# Shaping a nanobody against Q08BA6

The target is the protein with UniProt accession Q08BA6: ESEYEERRDAEARRVKSGIKQASIFTLEECARIEAKIDEVVAKADKGLYREHTVDRAPLRNKYFFGEGYTYGAQLEKRGPGQERLYSKGEVDDIPDWVHELVIDRLVTHGVIPEGFVNSAVINDYQPGGCIVSHVDPIHIFERPIVSVSFFSDSALCFGCKFLFKPIRVSEPVLHLPVRRGSVTVLSGYAADDITHCIRPQDIKERRAVIILRKTRADAPRLDS

The starting binder is a nanobody: EVQLVESGGGLVKPGGSLRLSCAASGFTFSEYAAAWFRQAPGKEREFVSAIWSGGSTTYADSVKGRFTISRDNAKNSLYLQMNSLRAEDTAVYYCAADHWIEYGSLPSEYDYWGQGTLVTVSS

In silico complex, binder last:
């Protein structure tokens, strides 16, 4: 019992060692970026993006820019390591405003080096939306994984298991707040060695996140 | 030079209100998280409230619904509106700020601190 709690505390410290967070984006910058996110949503609703730019799910839509990757029905085999980058040109380029309003600010604050980012995804959650436990595909993306939160606050949960009969989500090893306008940087153990999710109860209002990544030079790509 | 200077403290009757201010200088305040802490005589410094650059706020349970944190980036100022004051709110109130913040409620997260302003709630 106490040995179990000691192991969980030790794992939480390992997870924390791979996490950095910073308050960077001002109220005015957040409002500007959020308006741009709404423009992306509107453009997608009009069918004006390339097919693989937009991925729709209940209470969560994803918008891939620069690079996108397969999962679900696009895969010949399921499981870890099966994700593949779409062919060049299958997703829309990263919009100029993402560079100007988000990426450049992160470079200025020393979060990422200039030229690092070639993939930007916007996840847009409605209340009660979620993302199940996962690791961002190690064979596709370099580290760190950088994200910036918008609209509302939420939490990133580490180490949750989804249990069935009845359906429930286990207590996280670490419950990490992700606040509007704050940057979260995942590397090391936090990025590679433990899953993360967002629980439905942690999305109380509309929330969006912009996730900024670099694809690996050896990342596998779909055959053209 | 980075400075945080609190003002607005004083003597107030129970049930009354006060508004504290913190003037920031020497850094780009709008990009920082900022917080209020307080310390009563003989007690440890305790978290009151924090506000992030994007407007997110959090409050200690003991002050929720009575206190409101806000910021005015044009004036480089942080505020704490304290309503329904109680004797147990008597303390020196401190302003704090930092860039690298996870929870916002831990004094160790903040590098910059003001000198404090005294609030006394007494009949």
């Amino acid at each position: 019992e106490s040995e179990y709690e000691e192991r969980r505390d030790a794992e939480a410290r390992r997870v924390k060692s791979g996490i950095k967070q910073a308050s960077i984006f001002t109220l005015e910058e957040c409002a500007r970026i959020e308006a741009k996110i709404d423009e992306v949503v509107a453009k997608a609703d009009k069918g004006l993006y390339r097919e693989h730019t937009v991925d729709r799910a209940p209470l969560r839509n994803k918008y891939f820019f620069g690079e996108g990757y397969t999962y679900g029905a696009q895969l010949e085999k399921r499981g870890p390591g099966q994700e593949r980058l779409y062919s060049k040109g299958e997703v829309d380029d990263i919009p100029d405003w993402v560079h100007e309003l988000v990426i450049d600010r992160l470079v200025t604050h020393g979060v990422i080096p200039e030229g690092f980012v070639n993939s930007a995804v916007i996840n847009d959650y409605q209340p009660g939306g979620c993302i199940v436990s996962h690791v961002d595909p190690i064979h596709i993306f370099e580290r760190p994984i950088v994200s910036v939160s918008f609209f509302s606050d939420s939490a990133l949960c580490f180490g949750c298991k989804f249990l069935f009969k009845p359906i429930r989500v286990s207590e996280p090893v670490l419950h990490l707040p992700v606040r509007r306008g704050s940057v979260t940087v995942l590397s090391g153990y936090a990025a590679d060695d433990i899953t993360h999710c967002i629980r439905p109860q942690d999305i109380k209002e509309r929330r969006a996140v912009i996730i900024l990544r670099k694809t690996r030079a050896d990342a596998p790509r779909l055959d053209s | 030079e980075v400075q945080l200077v609190e003002s607005g403290g004083g003597l107030v009757k129970p049930g009354g209100s006060l508004r504290l201010s913190c003037a920031a200088s020497g850094f780009t305040f709008s990009e920082y998280a900022a917080a209020w802490f307080r310390q009563a005589p003989g007690k440890e410094r305790e978290f009151v409230s924090a506000i992030w650059s994007g407007g997110s706020t959090t409050y200690a349970d003991s002050v929720k619904g009575r206190f409101t944190i806000s910021r005015d980036n044009a004036k480089n100022s942080l505020y704490l509106q304290m309503n329904s004051l109680r004797a147990e709110d008597t303390a020196v109130y401190y302003c704090a700020a930092d860039h690298w913040i996870e929870y916002g409620s831990l004094p160790s997260e903040y590098d910059y601190w003001g000198q404090g302003t005294l609030v006394t709630v007494s009949s």

Residues are numbered sequentially along each chain, not by an antibody scheme. Every structure and effect on binding here is computed rather than measured.

The site centres on target residues Lys20 to Leu27. The binder's CDR1 offers Glu31 to target Arg105 and His109. In CDR2, Ser53 and Gly54 hydrogen-bond to the target backbone, while Trp52 rests against target Arg179. CDR3 lies along target Lys20 to Ser23.

## CDR3 along the target strand

Problem 1. In CDR3, Ile101 grazes target Gln21 and Ala22, Glu102 leans on Gln21, and Ser108 has no lasting contact. What does I101T+E102M+S108E do?

Solution. Predicted binding is weaker, so the start remains the template, meaning the best design so far. No reliable binding pose emerges, and the three swaps cannot be judged separately.

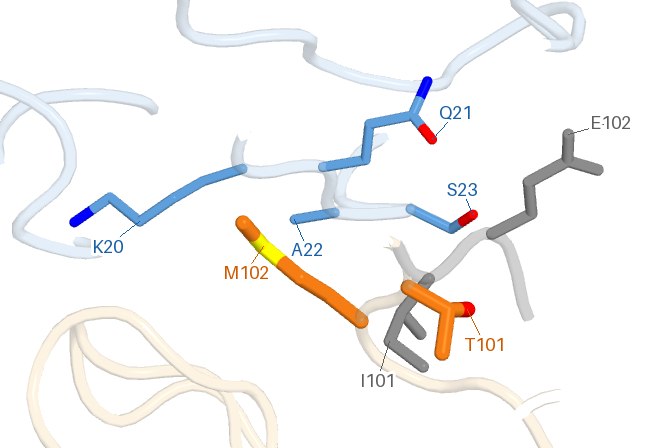
E102M and I101T near target Lys20 to Ser23, with the template overlaid on the new pose, old side chains gray, new ones orange and target residues blue. In every panel, a dashed line is a polar contact in that particular model; a bond that most other predictions lack is treated as absent in the text.

Problem 2. At the same positions, with the same contacts to target Gln21 and Ala22, how does I101V+E102D+S108E fare?

Solution. This trial is predicted to be deleterious too, and the template stands. The binder's placement is uncertain, so contacts offer no explanation.

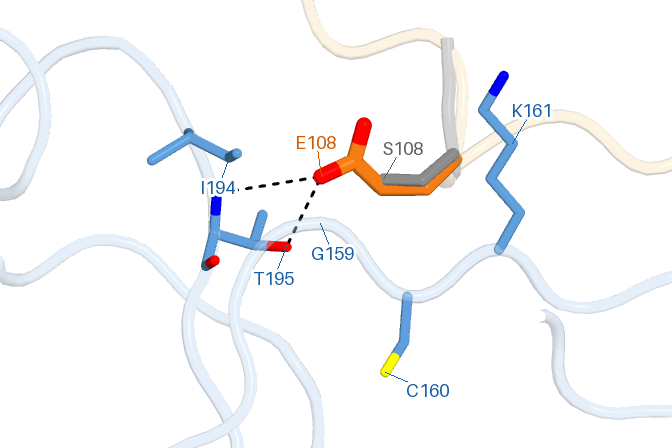
S108E with target Cys160, Lys161 and Ile194, the template overlaid on the new pose.

Problem 3. Binder Ile101 and Glu102 both meet target Gln21. What follows from I101V+E102T?

Solution. Predicted binding is far stronger, and this becomes the template. Val101 only brushes Gln21, whereas Thr102 lies against it, hydrogen-bonds to it and adds a backbone hydrogen bond to target Arg179. Binder Glu31 also gains a backbone bond to target Ser23. A short hydroxyl side chain plausibly suits the Gln21 amide, although neither swap is tested alone.

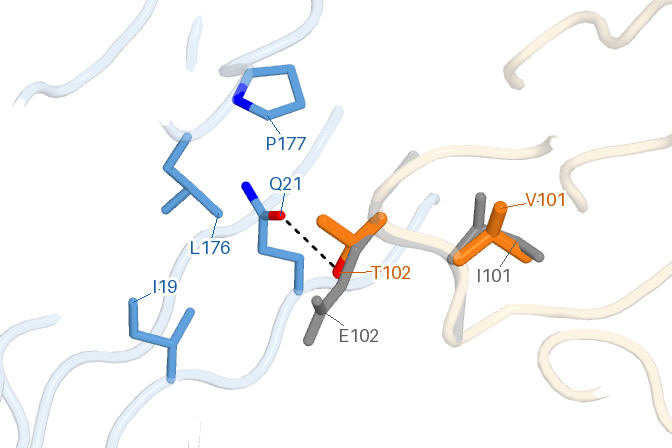
E102T and I101V beside target Ile19, Gln21, Leu176 and Pro177.

Problem 4. Binder His99 hydrogen-bonds to the backbone of target Ser23, and Trp100 covers target Lys20, Gln21 and Ala22. What is the effect of H99M+W100M?

Solution. The pair is predicted to be strongly deleterious and is dropped. The model finds no convincing pose. Flexible methionines probably cannot replace a polar ring and a broad, flat one together.

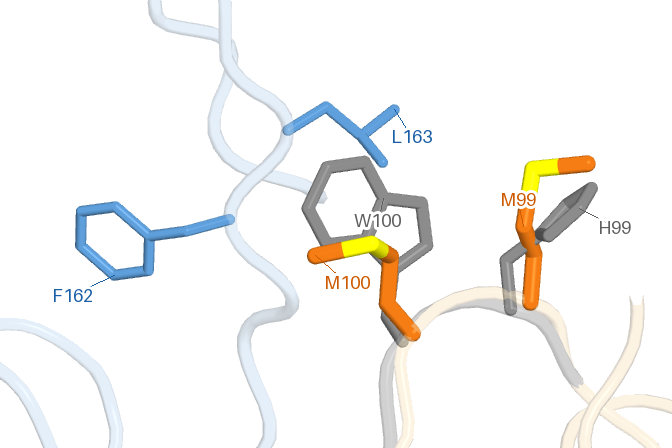
W100M and H99M with target Phe162 and Leu163, the template overlaid on the new pose.

Problem 5. Binder Trp100 spans target Lys20 to Ala22, Thr102 bonds to target Gln21 and Arg179, and Ser108 is free of the target. What about W100F+T102Q+S108E?

Solution. Predicted binding is far weaker, with no dependable pose, and the template is kept. This trial alone cannot assign the loss to one swap.

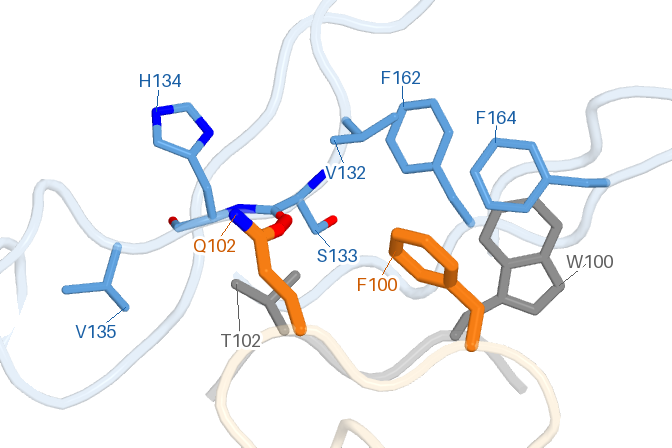
T102Q and W100F with target His134, Phe162 and Phe164, the template overlaid on the new pose.

Problem 6. Suppose Trp100 stays, while Thr102, bonded to target Gln21, changes along with Ser108. How does T102Q+S108E compare with the template?

Solution. It is predicted to be neutral and is not adopted. Gln102 still hydrogen-bonds to Gln21 and reaches target Leu176, while binder Ser53 loses its bond to target Ile24. Only W100F separates this trial from the previous one, so that swap accounts for the large loss there, probably because phenylalanine covers less of the strand.

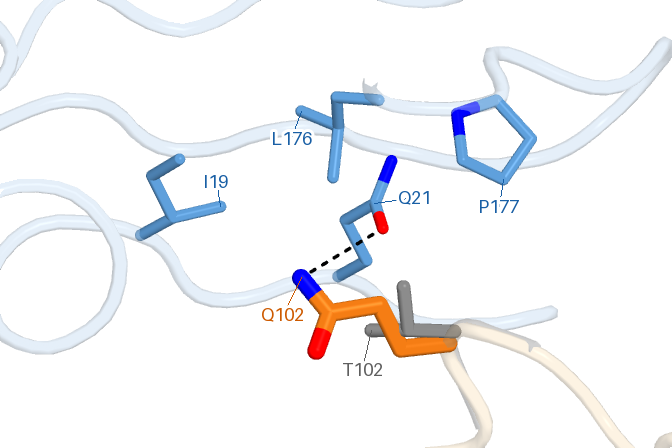
T102Q beside target Ile19, Gln21, Leu176 and Pro177.

## The loops around target Arg179 and Leu176

Problem 7. Binder Thr102 bonds to target Gln21 and Arg179, while Gly104 and Ser108, further along CDR3, have no steady partners. What does T102Q+G104D+S108E do?

Solution. It is predicted to be beneficial, and all three swaps enter the template. Asp104 forms a salt bridge with Arg179, and Gln102 lies against target Ile19 and Gln21. Binder Trp52 adds contacts with target Ser23 and Ser182, and Trp100 with target Val111, though Tyr103 leaves target Pro177. G104D is the sole difference from trial 6, so charge pairing likely helps in this setting.

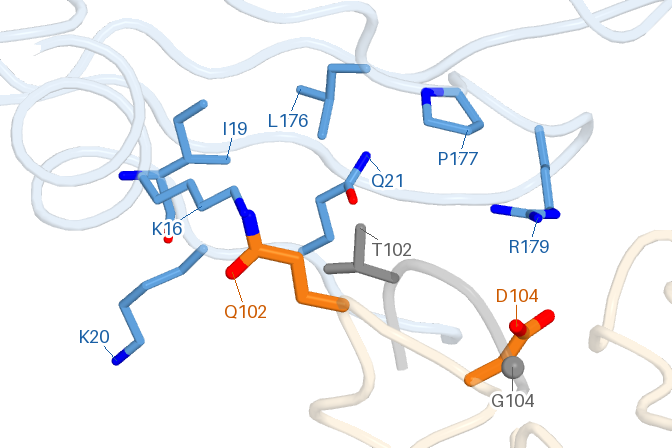
T102Q and G104D beside target Ile19, Gln21 and Arg179.

Problem 8. CDR2's Thr58 skims target Arg179. In CDR3, Trp100 touches the target strand and Val111, and Tyr103 meets target Lys16. How does T58Q+W100Y+Y103W fare?

Solution. Predicted binding is much weaker, no pose is trustworthy, and the template stays. Losing Trp100 is a reasonable suspect, given W100F, but the other swaps may contribute.

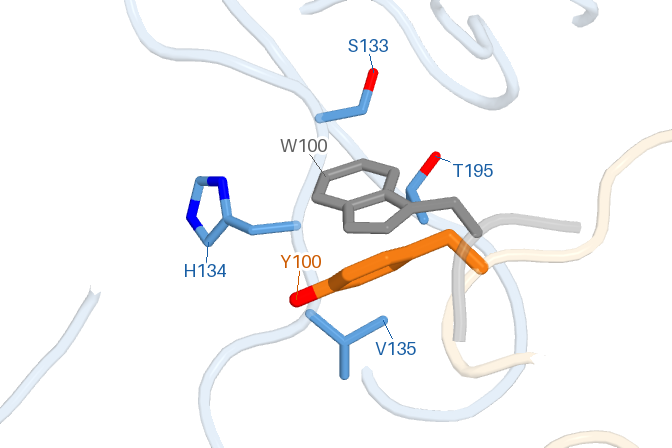
W100Y with target Ser133, His134, Val135 and Thr195, the template overlaid on the new pose.

Problem 9. Binder Asp104 pairs with target Arg179, and its neighbour Ser105 has no regular contact. What happens with D104G+S105Y?

Solution. Predicted binding is about the same, leaving the template unchanged. Neither new residue engages the target. The salt bridge and the tryptophans' added contacts disappear, while binder Tyr103 returns to target Pro177. The bridge thus appears dispensable here; Tyr105 may compensate, but the contacts do not clearly show how.

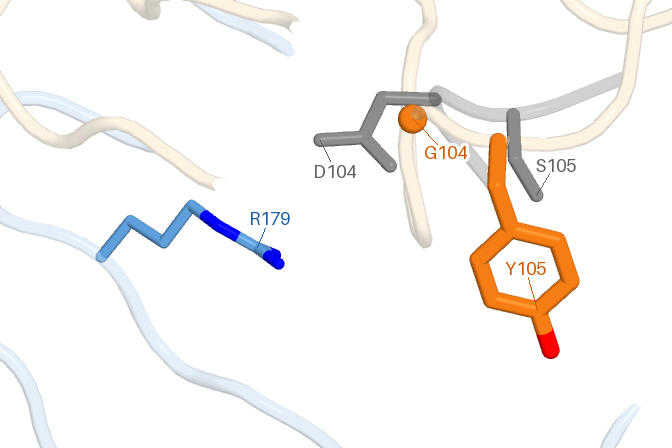
D104G and S105Y with target Arg179.

Problem 10. CDR2's Ala50 has no steady target contact, while Gln102 touches target Ile19 and Gln21, and Asp104 pairs with target Arg179. What does A50T+Q102M+D104G give?

Solution. The combination is predicted to be highly deleterious and is set aside. Removing the salt bridge may matter, but without a reliable pose the cause remains open.

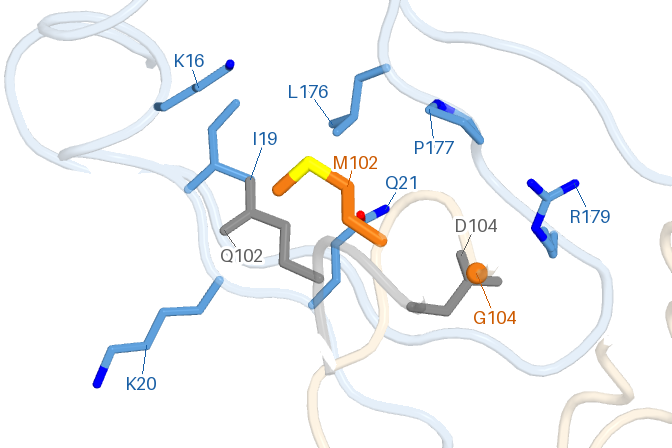
Q102M and D104G near target Ile19, Gln21, Leu176 and Arg179.

Problem 11. Of binder Ala50, Asp104 and Ser105, only the aspartate holds the target, at Arg179. What is the result of A50T+D104G+S105Y?

Solution. The prediction is neutral, so the template holds. None of the new residues makes a lasting contact. Binder Gln102 gains a hydrogen bond to target Gln21 and contact with Leu176, while Glu31 and Trp52 lose their hold on target Ser23. Comparison with trial 9 suggests that A50T matters little here.

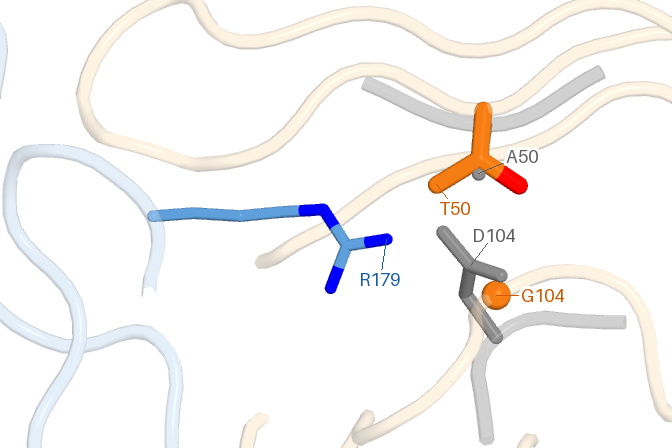
D104G and A50T with target Arg179.

Problem 12. Phe27 in CDR1, like Ala50 and Ser105, lacks a steady target partner. Gln102 meets target Ile19 and Gln21, and Asp104 meets target Arg179. How does F27R+A50T+Q102M+D104G+S105Y fare?

Solution. Predicted binding is stronger, and this design becomes the template. Met102 nestles against target Ile19, Gln21 and Leu176, a partly hydrophobic patch that should suit it. The salt bridge from position 104 is gone, but binder Glu31 gains contact with target Ile24, and Gly54 a backbone bond to target Phe25.

Methionine alone cannot be the explanation, since it also appears in trials 1 and 10. Adding F27R+S105Y to trial 10 reverses its outcome, yet neither residue steadily touches the target. An indirect effect on loop shape is possible, though the contacts do not establish it.

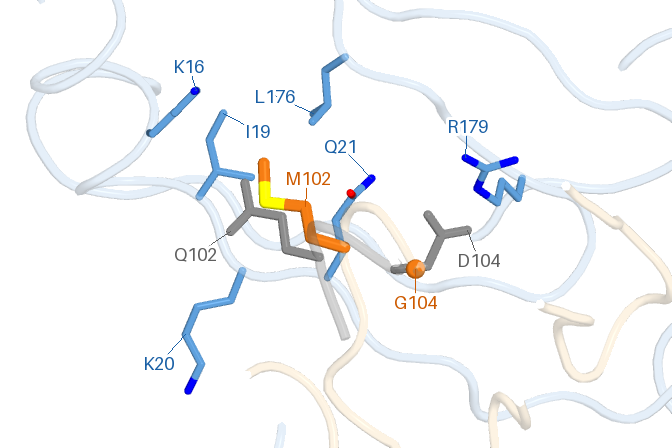
Q102M and D104G beside target Ile19, Gln21, Leu176 and Arg179.

## The rings near target Ser23

Problem 13. Binder His99 bonds to the backbone of target Ser23 and rests against target His109. What does H99Q do?

Solution. The swap is predicted to be deleterious, and the template keeps histidine. Gln99 preserves the Ser23 bonds but touches target Ile24 instead of His109. Binder Gly54 loses its bond to target Phe25, although Tyr103 gains contacts with target Lys16 and Arg179. The ring's fit against His109 probably supplies something that hydrogen bonding alone does not.

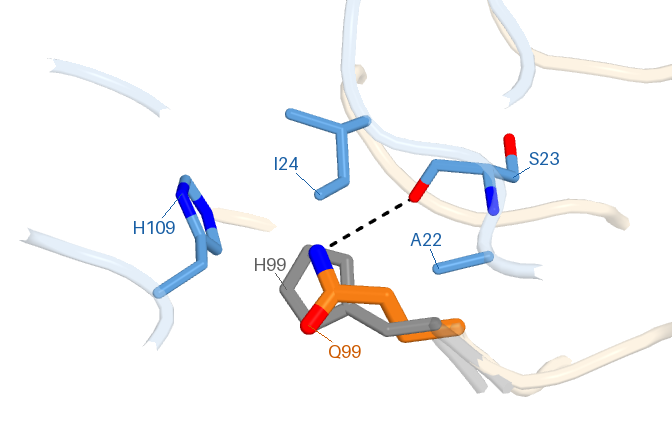
H99Q among target Ala22, Ser23, Ile24 and His109.

Problem 14. Binder Trp52 lies on target Arg179, His99 on Ser23 and His109, and Trp100 on Lys20 to Ala22 and Val111. What follows from W52S+H99S+W100S?

Solution. Predicted binding is far weaker, and the swaps are discarded. The binder adopts a different pose, in which Ser52 just grazes target Ser23 and the other new serines have no stable contact. Serine is presumably too small to replace the rings' surfaces, though their separate contributions are unresolved.

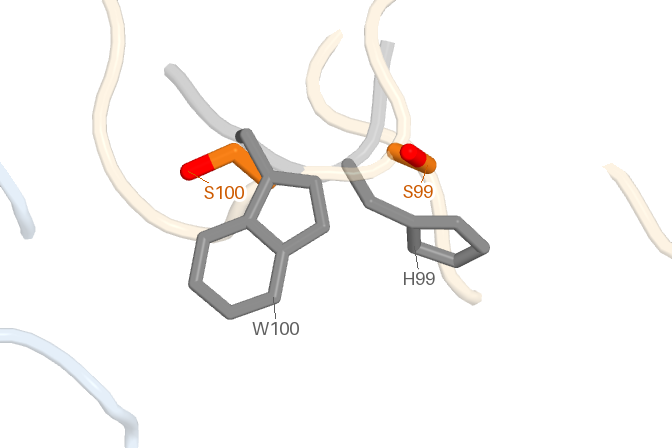
H99S and W100S, with the template overlaid on the new pose.

## The whole interface

The best design comes from trial 12 and carries F27R+A50T+I101V+E102M+S105Y+S108E relative to the start. Its interface is modelled with confidence, and its predicted binding is far stronger than the starting nanobody's.

Its sequence is: EVQLVESGGGLVKPGGSLRLSCAASGRTFSEYAAAWFRQAPGKEREFVSTIWSGGSTTYADSVKGRFTISRDNAKNSLYLQMNSLRAEDTAVYYCAADHWVMYGYLPEEYDYWGQGTLVTVSS

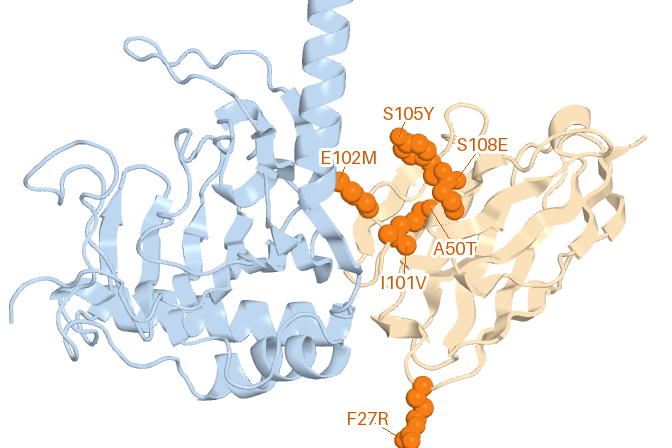
The final complex, with the target pale blue, the binder pale orange and side chains that differ from the start as orange spheres.

The predictions favor a binder that covers the target's Ile19 to Ser23 strand with CDR3. Tryptophan at binder position 100 provides a broad surface, and histidine at 99 combines bonds to target Ser23 with ring contact at His109. Position 102 does best with an uncharged side chain against target Gln21: threonine or glutamine, or methionine reaching Ile19 and Leu176 when the surrounding sequence allows. Aspartate at 104 can help, apparently by pairing with target Arg179, but is optional.

Outside CDR3, the modelled interface uses acidic Glu31 against target Arg105, aromatic Trp52 against Arg179, small Ser53 and Gly54 along the target backbone, and the Ser56 hydroxyl at target Asp153. None of these is tested individually.

The predictions argue against shrinking Trp100, even to another aromatic residue, and against replacing His99. They also caution against assuming that a swap such as Met102 will behave alike in every background.